# Nanobody design against a Marinobacteraceae DUF6160 domain-containing protein

Target sequence: MKGLKKIALATAVAAMPFAAHADLKALDDTAMGNVTGQAGVTIELETQVSIGTFTYTDEGSFNVNDIVLGGSGVAGGPGTNLLDDLYIDIDVEADGDAVIHVGSISGAPIDWGMTAGSMELVAADGSESTTLVSNLSGWGNLGQLDIRVDTATDELQLDVLFNVVDMDFDVEFLGVGIRDMAIYGAGYIAAPSAATAFAYADVHVYKGDGLGASTMTDVLRIDIADISMDVSIGAIEIGGTSIGSIAMQNLTISDTTLAVYGHD

Starting nanobody, numbered sequentially along the chain: QVQLQESGGGLVQPGGSLRLSCTASESILNLIAMGWYRQISGKERELVARIRVRIGYTDYSDSVKGRFTITRDNTKNTVYLQMNSLKRGDTAVYYCNAKYETLLGEQDIWGQGTQVTVSS

Here is the predicted structure of the unmutated complex.
């Protein structure tokens, strides 16, 4: 469960910086300020992103190598390698709230794909390393992504409709292969249809106090207001042989709060 | 099957107010928007007001801006249309709409319609 939540959250968070960065530049444009009715800005985007190495360093390091993000073709899906057919609408409402909508230009869902060669832990002096994950490859569809910065409550609200059609990876240090992982809407496993094909997530991010008896203040809070999906794994492989499959029907996460801060 | 139930229509004098409501029979997991369209006699159905259901972004036709307000009760699968300063030209059948995302694109669910009549 923790790995799937972190992967899904990381995917949603990874998409936000590109949209937010472009949004801020567009909002500063004086020409857009002269548009009658303050209609906001639309950005049409076609892209493929490659990152040779992503590194998080504490005393040792966590590396993700050979990252590619694009259309579903990046991971062997039916589309091209280009993440395309999307627009980004950016509005600032009368109360000062920023509203961002990512949707499809054609009206069809937006296919995406991603790969990563490896994820590894490395000792501070570089003398030892452990590969946690290798050969990550997956593709799916984005139905919609909606983002609000609520100025009355000072929070970021994220709402996404998505699926994962096929994802594969190796848990390298354990010799375990995950095959044909899929994430769809609740009820999809029992009755596959175009209408049940999307999972959804509703997440709020803000600043607040630690939980319960914690004395921490001004920490990052993340509320999972609603996550709803069906999850399946077609095979779990050990030694090249499947030991079985997993299905989680009607997975719901709600009323969940995280408080996140650094420690010494 | 999800069904939409409208209520709140009726007869009102010019300058009066009405509040329409629309309730979905069950939660729609892939719901992206709810709102109202209207059909004025002899014309095609037109958008009146729409709200994106989770983040609350609203759209209005120019003819109703400033007079009509759409809101949603997140806990009850219900949207409301507050119609103020009604005019004879607002006379129409008002249809609730729910829009949801599928692999085949956006799809619509429609209510049966409720009559709003503005006359003296």
């Amino acid at each position: 469960m923790k790995g799937l939540k972190k992967i899904a959250l990381a995917t949603a968070v990874a998409a936000m910086p590109f949209a937010a960065h472009a949004d801020l530049k567009a909002l500063d444009d004086t020409a857009m300020g002269n548009v009658t009715g303050q209609a906001g800005v639309t950005i049409e985007l076609e892209t493929q992103v490659s990152i040779g190495t992503f590194t998080y360093t504490d005393e040792g390091s966590f590396n993700v190598n050979d990252i590619v993000l694009g259309g579903s073709g990046v991971a062997g899906g039916p589309g091209t390698n280009l993440l395309d057919d999307l627009y980004i609408d950016i509005d600032v409402e009368a109360d000062g709230d920023a509203v961002i909508h990512v949707g499809s230009i054609s009206g069809a869902p937006i296919d995406w794909g991603m790969t990563a060669g490896s994820m590894e832990l490395v000792a501070a002096d570089g003398s030892e390393s452990t590969t946690l994950v290798s050969n990550l490859s997956g593709w799916g569809n984005l139905g919609q992504l909606d983002i609000r910065v609520d100025t009355a409550t000072d929070e970021l609200q994220l709402d996404v409709l998505f699926n994962v059609v096929d994802m594969d990876f190796d848990v390298e240090f354990l010799g375990v292969g995950i095959r044909d992982m899929a994430i769809y809407g609740a009820g999809y496993i029992a009755a596959p249809s175009a209408a049940t094909a999307f999972a959804y997530a509703d997440v709020h991010v803000y600043k607040g106090d630690g939980l319960g008896a914690s004395t921490m203040t001004d920490v990052l809070r993340i509320d999972i207001a609603d996550i709803s999906m069906d999850v399946s794994i077609g095979a779990i492989e050990i030694g090249g042989t499947s030991i079985g499959s997993i299905a989680m029907q009607n997975l719901t996460i709600s009323d969940t709060t995280l408080a996140v801060y650094g420690h010494d | 099957q999800v069904q939409l139930q409208e209520s709140g229509g009726g007869l009102v004098q010019p300058g009066g107010s009405l509040r329409l409501s629309c309730t979905a029979s069950e939660s729609i997991l892939n719901l992206i928007a709810m709102g109202w369209y209207r059909q004025i006699s002899g014309k095609e159905r037109e958008l009146v007001a729409r709200i994106r259901v989770r983040i609350g972004y609203t759209d209005y036709s120019d003819s109703v801006k400033g007079r009509f307000t759409i809101t949603r009760d997140n806990t009850k699968n219900t949207v409301y249309l507050q119609m103020n300063s009604l005019k004879r030209g607002d006379t129409a059948v008002y249809y609730c709409n729910a829009k949801y995302e599928t692999l085949l694109g956006e799809q619509d669910i429609w209510g049966q319609g409720t009559q709003v009549t503005v006359s003296s």

All structures and changes in binding described here come from computational prediction, and none is a laboratory measurement.

## CDR1, CDR2 and the base of CDR3

Round 1 combines N30M in the binder's CDR1 with Y57R in CDR2, and the pair underperforms the starting design in silico. Neither design settles into a reliable position on the target, so there are no contacts to compare. A small polar amide becomes a longer hydrophobic chain while an aromatic ring becomes a flexible cation, and either change could be responsible. The starting design remains the current lead.

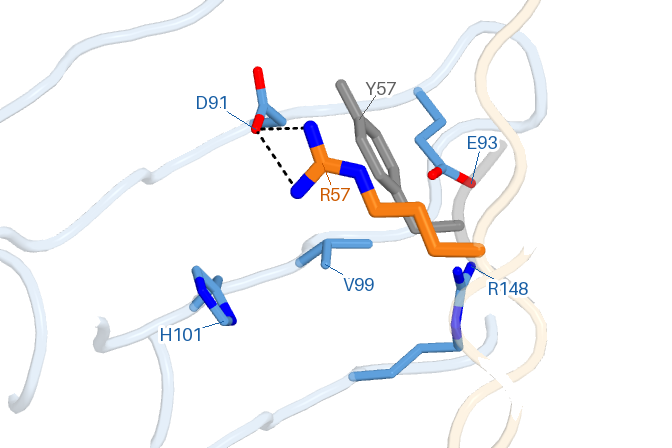
Y57R is shown with the old side chain in gray, the new one in orange and target residues in blue, including Asp91, Glu93, Val99 and Arg148. Dashes in these pictures mark polar contacts in a single prediction; the text counts only contacts that most of the models share.

Round 2 puts the opposite charge at the same CDR2 position with Y57E, and the predicted effect is negative. The binder's placement is still uncertain. Since both charged replacements appear in weaker models, the tyrosine ring may matter more than charge here, although only glutamate is tested alone.

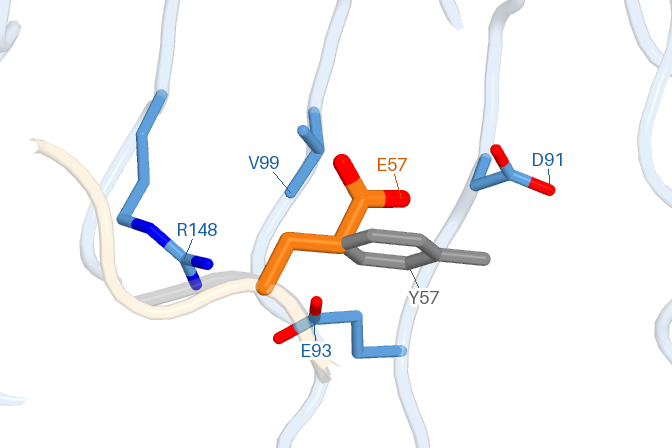
Y57E is shown with target Asp91, Glu93, Val99 and Arg148.

With K99Q, at the base of CDR3, round 3 comes out about level with the current lead in the prediction. The new glutamine makes no consistent contact with the target, which suggests that removing this positive charge matters little to the interface. Lys99 is retained.

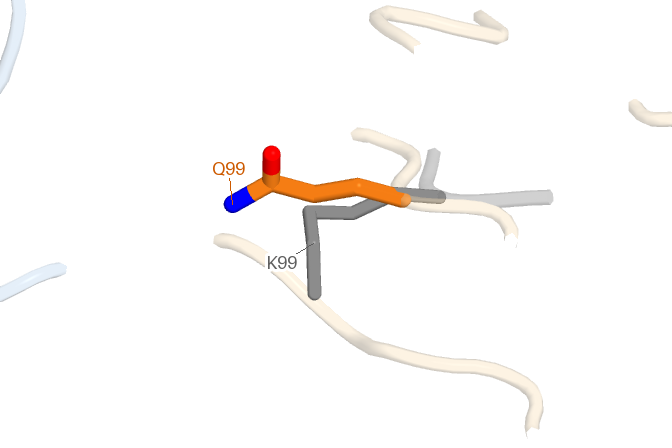
K99Q is shown with no target residue near enough to be drawn.

Round 4 shortens a CDR1 side chain with I32A, and the modelled interface deteriorates. Alanine gives up most of isoleucine's hydrophobic bulk, which could help support the loop or meet the target. Without a dependable pose, those possibilities cannot be separated.

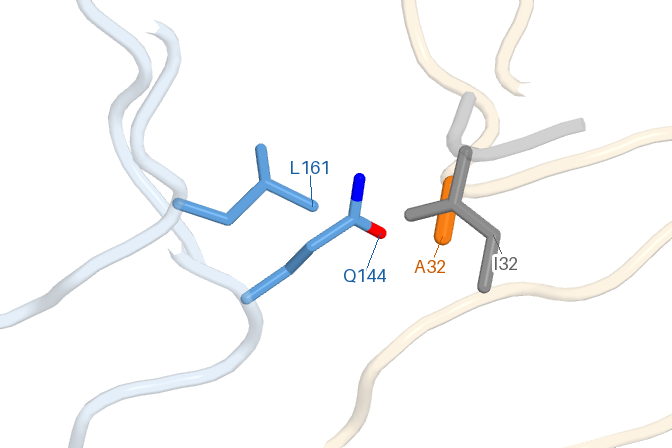
I32A is shown with target Gln144 and Leu161.

## CDR3 and its neighbouring loops

Round 5 introduces L29Y in CDR1 and L103W in CDR3, and comes out behind in the prediction. Both mutations exchange leucine for a larger, stiffer aromatic side chain. The binder remains poorly located, and the loss cannot be assigned to either ring.

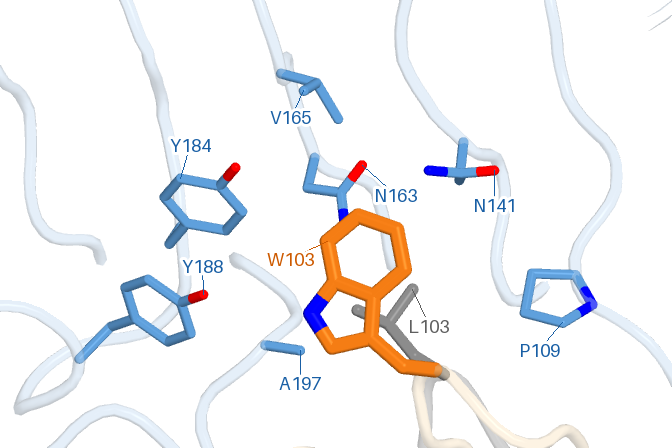
L103W is shown with target residues including Pro109, Asn141, Asn163 and Ala197.

For round 6, which pairs T102I and G105R in CDR3, the predicted effect is negative. Position 102 loses its hydroxyl, and position 105 trades glycine's backbone freedom for a long charged side chain. Either might disturb the loop, but no trustworthy contacts are available to show how.

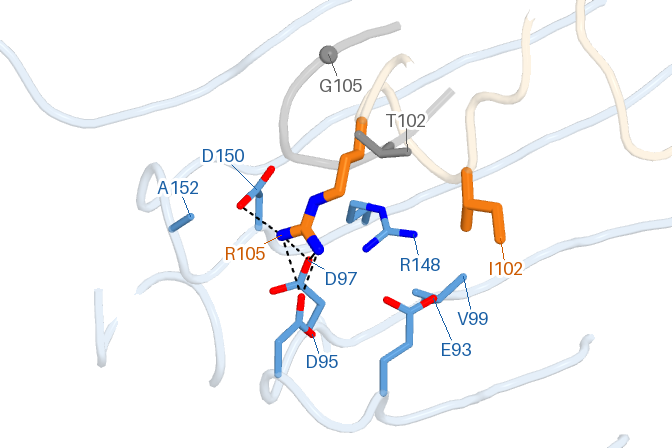
T102I and G105R are shown with the old binder laid onto the new pose, along with target residues including Glu93, Asp95, Asp97 and Arg148.

Round 7 makes the conservative CDR1 mutation I32L and underperforms in silico. Leucine has the same size as isoleucine but branches farther from the backbone. Shape may therefore matter in this background, though the unresolved docking leaves the result unexplained.

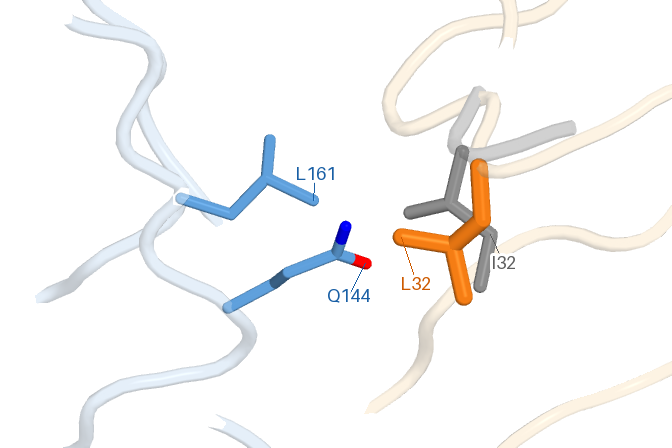
I32L is shown with target Gln144 and Leu161.

In round 8, L103H places a polar ring in CDR3, and the modelled interface deteriorates. Again there is no well-defined pose to inspect. Histidine differs from leucine in both shape and polarity, so this result alone does not say which is unwelcome.

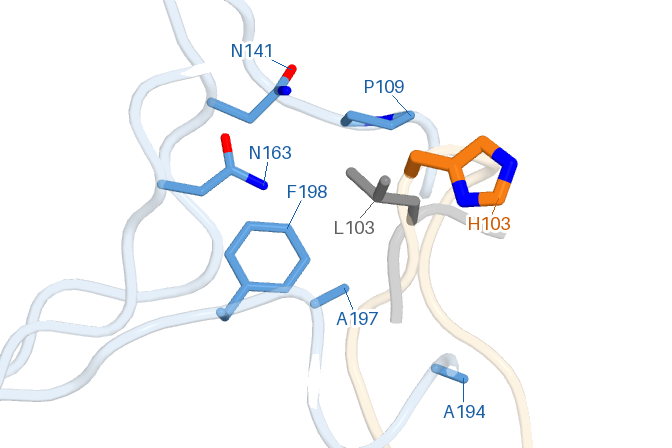
L103H is shown with target residues including Pro109, Asn141, Ala194 and Phe198.

Round 9 changes CDR2 with R54S and G56A, and the design falls behind the current lead in the prediction. It loses a long cationic side chain and gains a methyl group where glycine had none. Placement stays ambiguous, and neither mutation is isolated.

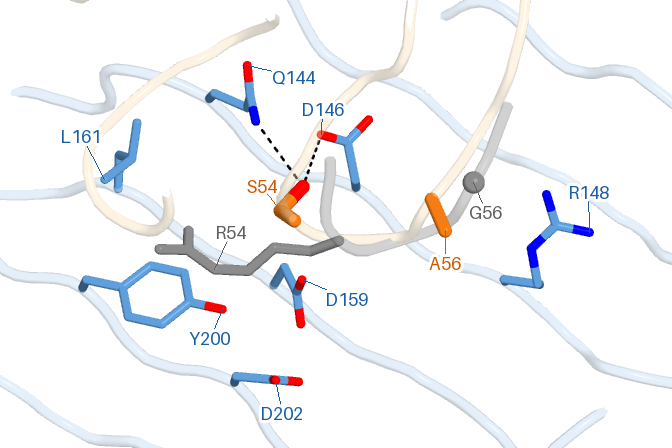
R54S and G56A are shown with target residues including Asp146, Arg148, Asp159 and Leu161.

Round 10 returns to CDR3 with L103N, and the predicted effect is roughly neutral. The pose is no better defined. Asparagine is polar but close to leucine in shape, so a reasonable inference is that position 103 tolerates polarity more readily than a ring. Leu103 stays, and the starting design is still the current lead.

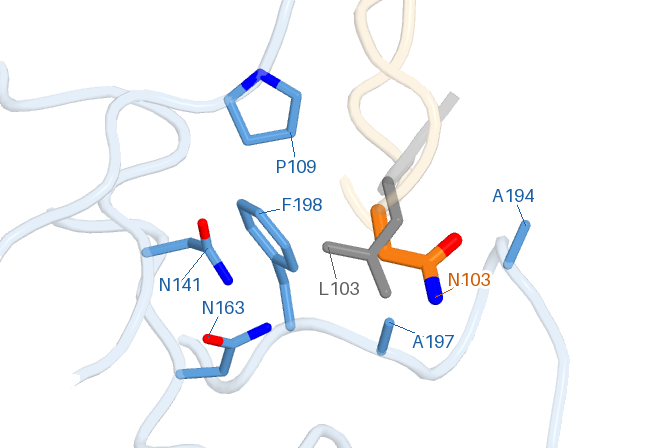
L103N is shown with target residues including Pro109, Asn141, Ala194 and Phe198.

## CDR1 and the middle of CDR3

Round 11 introduces L29P in CDR1, and the modelled interface improves. The binder now takes up a defined position, in which Pro29 only grazes Ala195 in a target loop. So light a contact is unlikely to explain the gain. Proline restricts the backbone, and it may hold CDR1 in a shape that lets its neighbours engage. L29P is carried forward in the new lead.

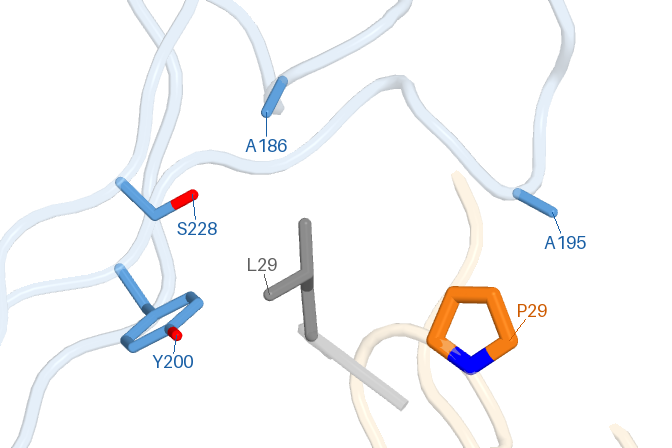
L29P is shown with target residues including Ala195 and Tyr200.

Round 12 adds T102S and G105A in CDR3, and the predicted effect is strongly negative. In the current lead, Thr102 rests against target Ala194 and Ala195, while Gly105 brushes the target loop formed by Gly107, Ala108 and Pro109. The mutant no longer docks reliably. Serine removes a methyl group that may help pack against the alanines, and alanine adds one where space or backbone freedom may be limited. Both positions also changed together in round 6, so their separate roles remain unknown.

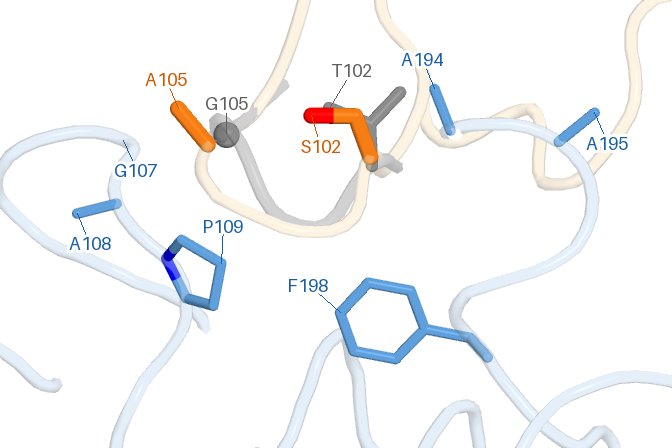
T102S and G105A are shown with target residues including Gly107, Ala108, Pro109, Ala194 and Ala195.

Round 13 tests L103W by itself, and it underperforms the current lead in silico. Binder Leu103 lies against target Ala194 and Ala197 and forms a main-chain hydrogen bond with the backbone of Ala194. With tryptophan, the defined pose is lost. A large ring may prevent the close approach that this bond requires, a reading consistent with the poor showing of histidine and the tolerance of asparagine.

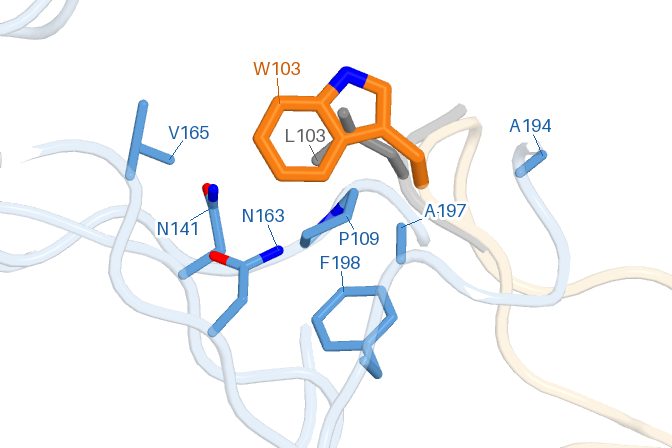
L103W is shown with target residues including Pro109, Ala194, Ala197 and Phe198.

With N30D in CDR1, round 14 comes out far behind in the prediction. Binder Asn30 sits against target Leu161 and hydrogen-bonds to the backbone of Ala195, whereas the aspartate variant has no settled placement. The side chains are nearly the same shape, which points to chemistry as the likely cause. Aspartate lacks the amide's hydrogen-bond donor and would bring a negative charge beside a hydrophobic residue. Methionine, tried alongside another mutation in round 1, also lacks that donor.

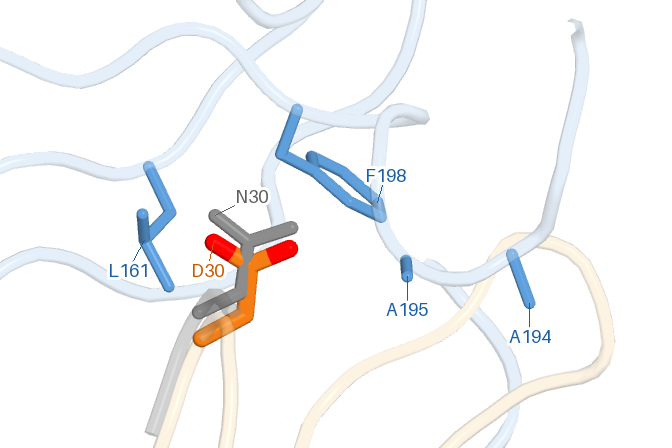
N30D is shown with target Leu161, Ala194, Ala195 and Phe198.

## Binder positions 32, 56 and 101

Round 15 couples I32L in CDR1 with E101K in CDR3, and the modelled interface deteriorates. In the current lead, Ile32 contacts target Gln144, and Glu101 lies against target Gly143, Leu161 and Phe198. The double mutant cannot be placed with confidence. Lysine keeps a charge on a largely nonpolar patch, which may be costly, but I32L was unfavorable alone in round 7 and could account for the loss.

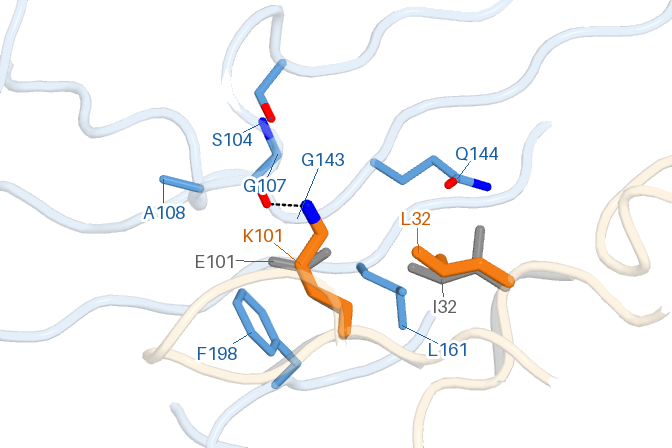
E101K and I32L are shown with target residues including Gly143, Gln144, Leu161 and Phe198.

Round 16 makes the single CDR3 mutation E101M, which outperforms the current lead in silico by a wide margin. Met101 keeps glutamate's contacts with target Gly143 and Phe198 and reaches Pro109 in place of Leu161. The likely advantage is that a flexible, uncharged side chain can cover this surface without the cost of stripping water from a carboxylate.

The rest of the interface shifts too. Binder Pro29 gains packing against target Tyr200, Arg54 loses its contact with target Leu161, and Tyr57 loses a hydrogen bond to target Asp91. The prediction improves despite those losses, and E101M joins L29P in the current lead.

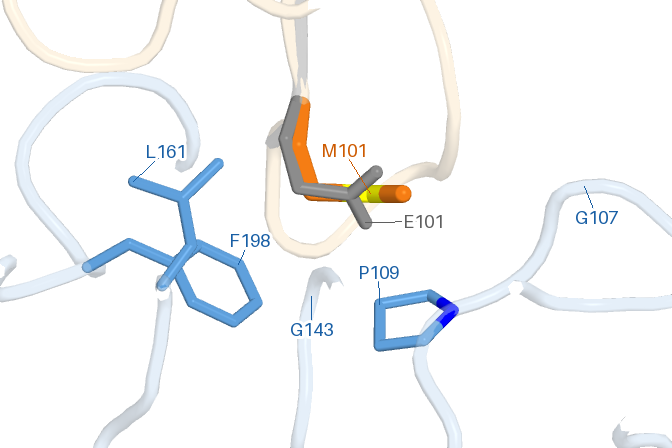
E101M is shown with target residues including Pro109, Gly143, Leu161 and Phe198.

Round 17 combines I32L in CDR1 with G56P in CDR2, and comes out ahead in the prediction. Leu32 meets target Gln144 just as isoleucine did. Where Gly56 only skimmed target Arg148, Pro56 hydrogen-bonds to it through the binder backbone, presumably using its carbonyl oxygen. Neighbouring Ile55 gives up its own backbone bond to Arg148 but gains packing against target Ile147, Arg148 and Gln157. Meanwhile, Pro29 parts from target Tyr200 and Met101 from target Pro109.

Proline may fix the CDR2 turn so that Ile55 lies more fully on the target's strands. The earlier losses with I32L make that reading attractive, but G56P is never tested alone, so the gain belongs to the pair. Both mutations are kept.

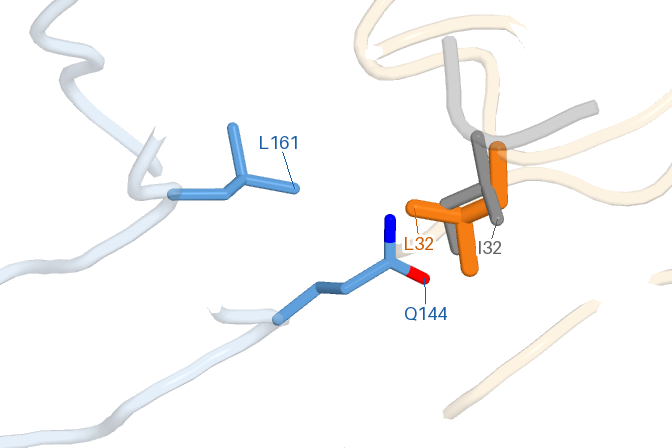
I32L is shown with target Gln144 and Leu161.

## The assembled interface

The best design overall carries L29P, I32L, G56P and E101M. It far outperforms the starting nanobody in silico, although confidence in its predicted interface is only moderate.

Final sequence: QVQLQESGGGLVQPGGSLRLSCTASESIPNLLAMGWYRQISGKERELVARIRVRIPYTDYSDSVKGRFTITRDNTKNTVYLQMNSLKRGDTAVYYCNAKYMTLLGEQDIWGQGTQVTVSS

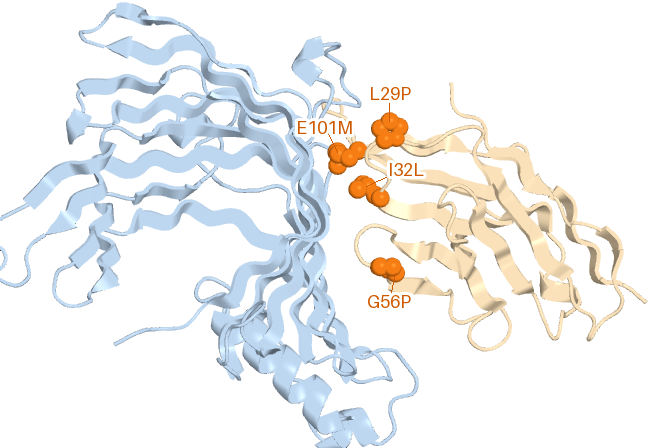
The final complex is shown with the target in pale blue, the binder in pale orange and the side chains that differ from the start as orange spheres.

In CDR3, the predictions favor a flexible hydrophobic side chain at position 101, where methionine covers target Gly143, Leu161 and Phe198 in the final model. Binder Thr102, Leu103 and Leu104 gather around target Ala194, with Leu103 also touching Ala197. Leu103 and Glu106 make backbone-to-backbone hydrogen bonds with target Ala194 and Gly107, respectively. This close fit appears to suit a side chain of about leucine's size at 103, and the paired mutations argue for keeping Thr102 and Gly105.

In CDR1, the models prefer proline at 29, probably for loop shape, since it has no notable contact in the final complex. They also favor a neutral amide at 30, against target Leu161 and the backbone of Ala195. Position 32 appears to need a branched hydrophobic residue beside target Gln144, with no evidence that leucine itself beats isoleucine.

CDR2 engages the target's strands. Binder Ile55 supplies hydrophobic packing across target Asp146 to Arg148 and Gln157 to Asp159, and Pro56 bonds to Arg148. Binder Arg54 forms a salt bridge with target Asp159, Arg52 hydrogen-bonds to target His101, and the ring of Tyr57 rests on target Asp91, Glu93 and Val99. These contacts support keeping both arginines, though neither is tested alone.

The predictions favor avoiding aspartate at 30, alanine at 32, rings at 103, and charged side chains at 57 and 101.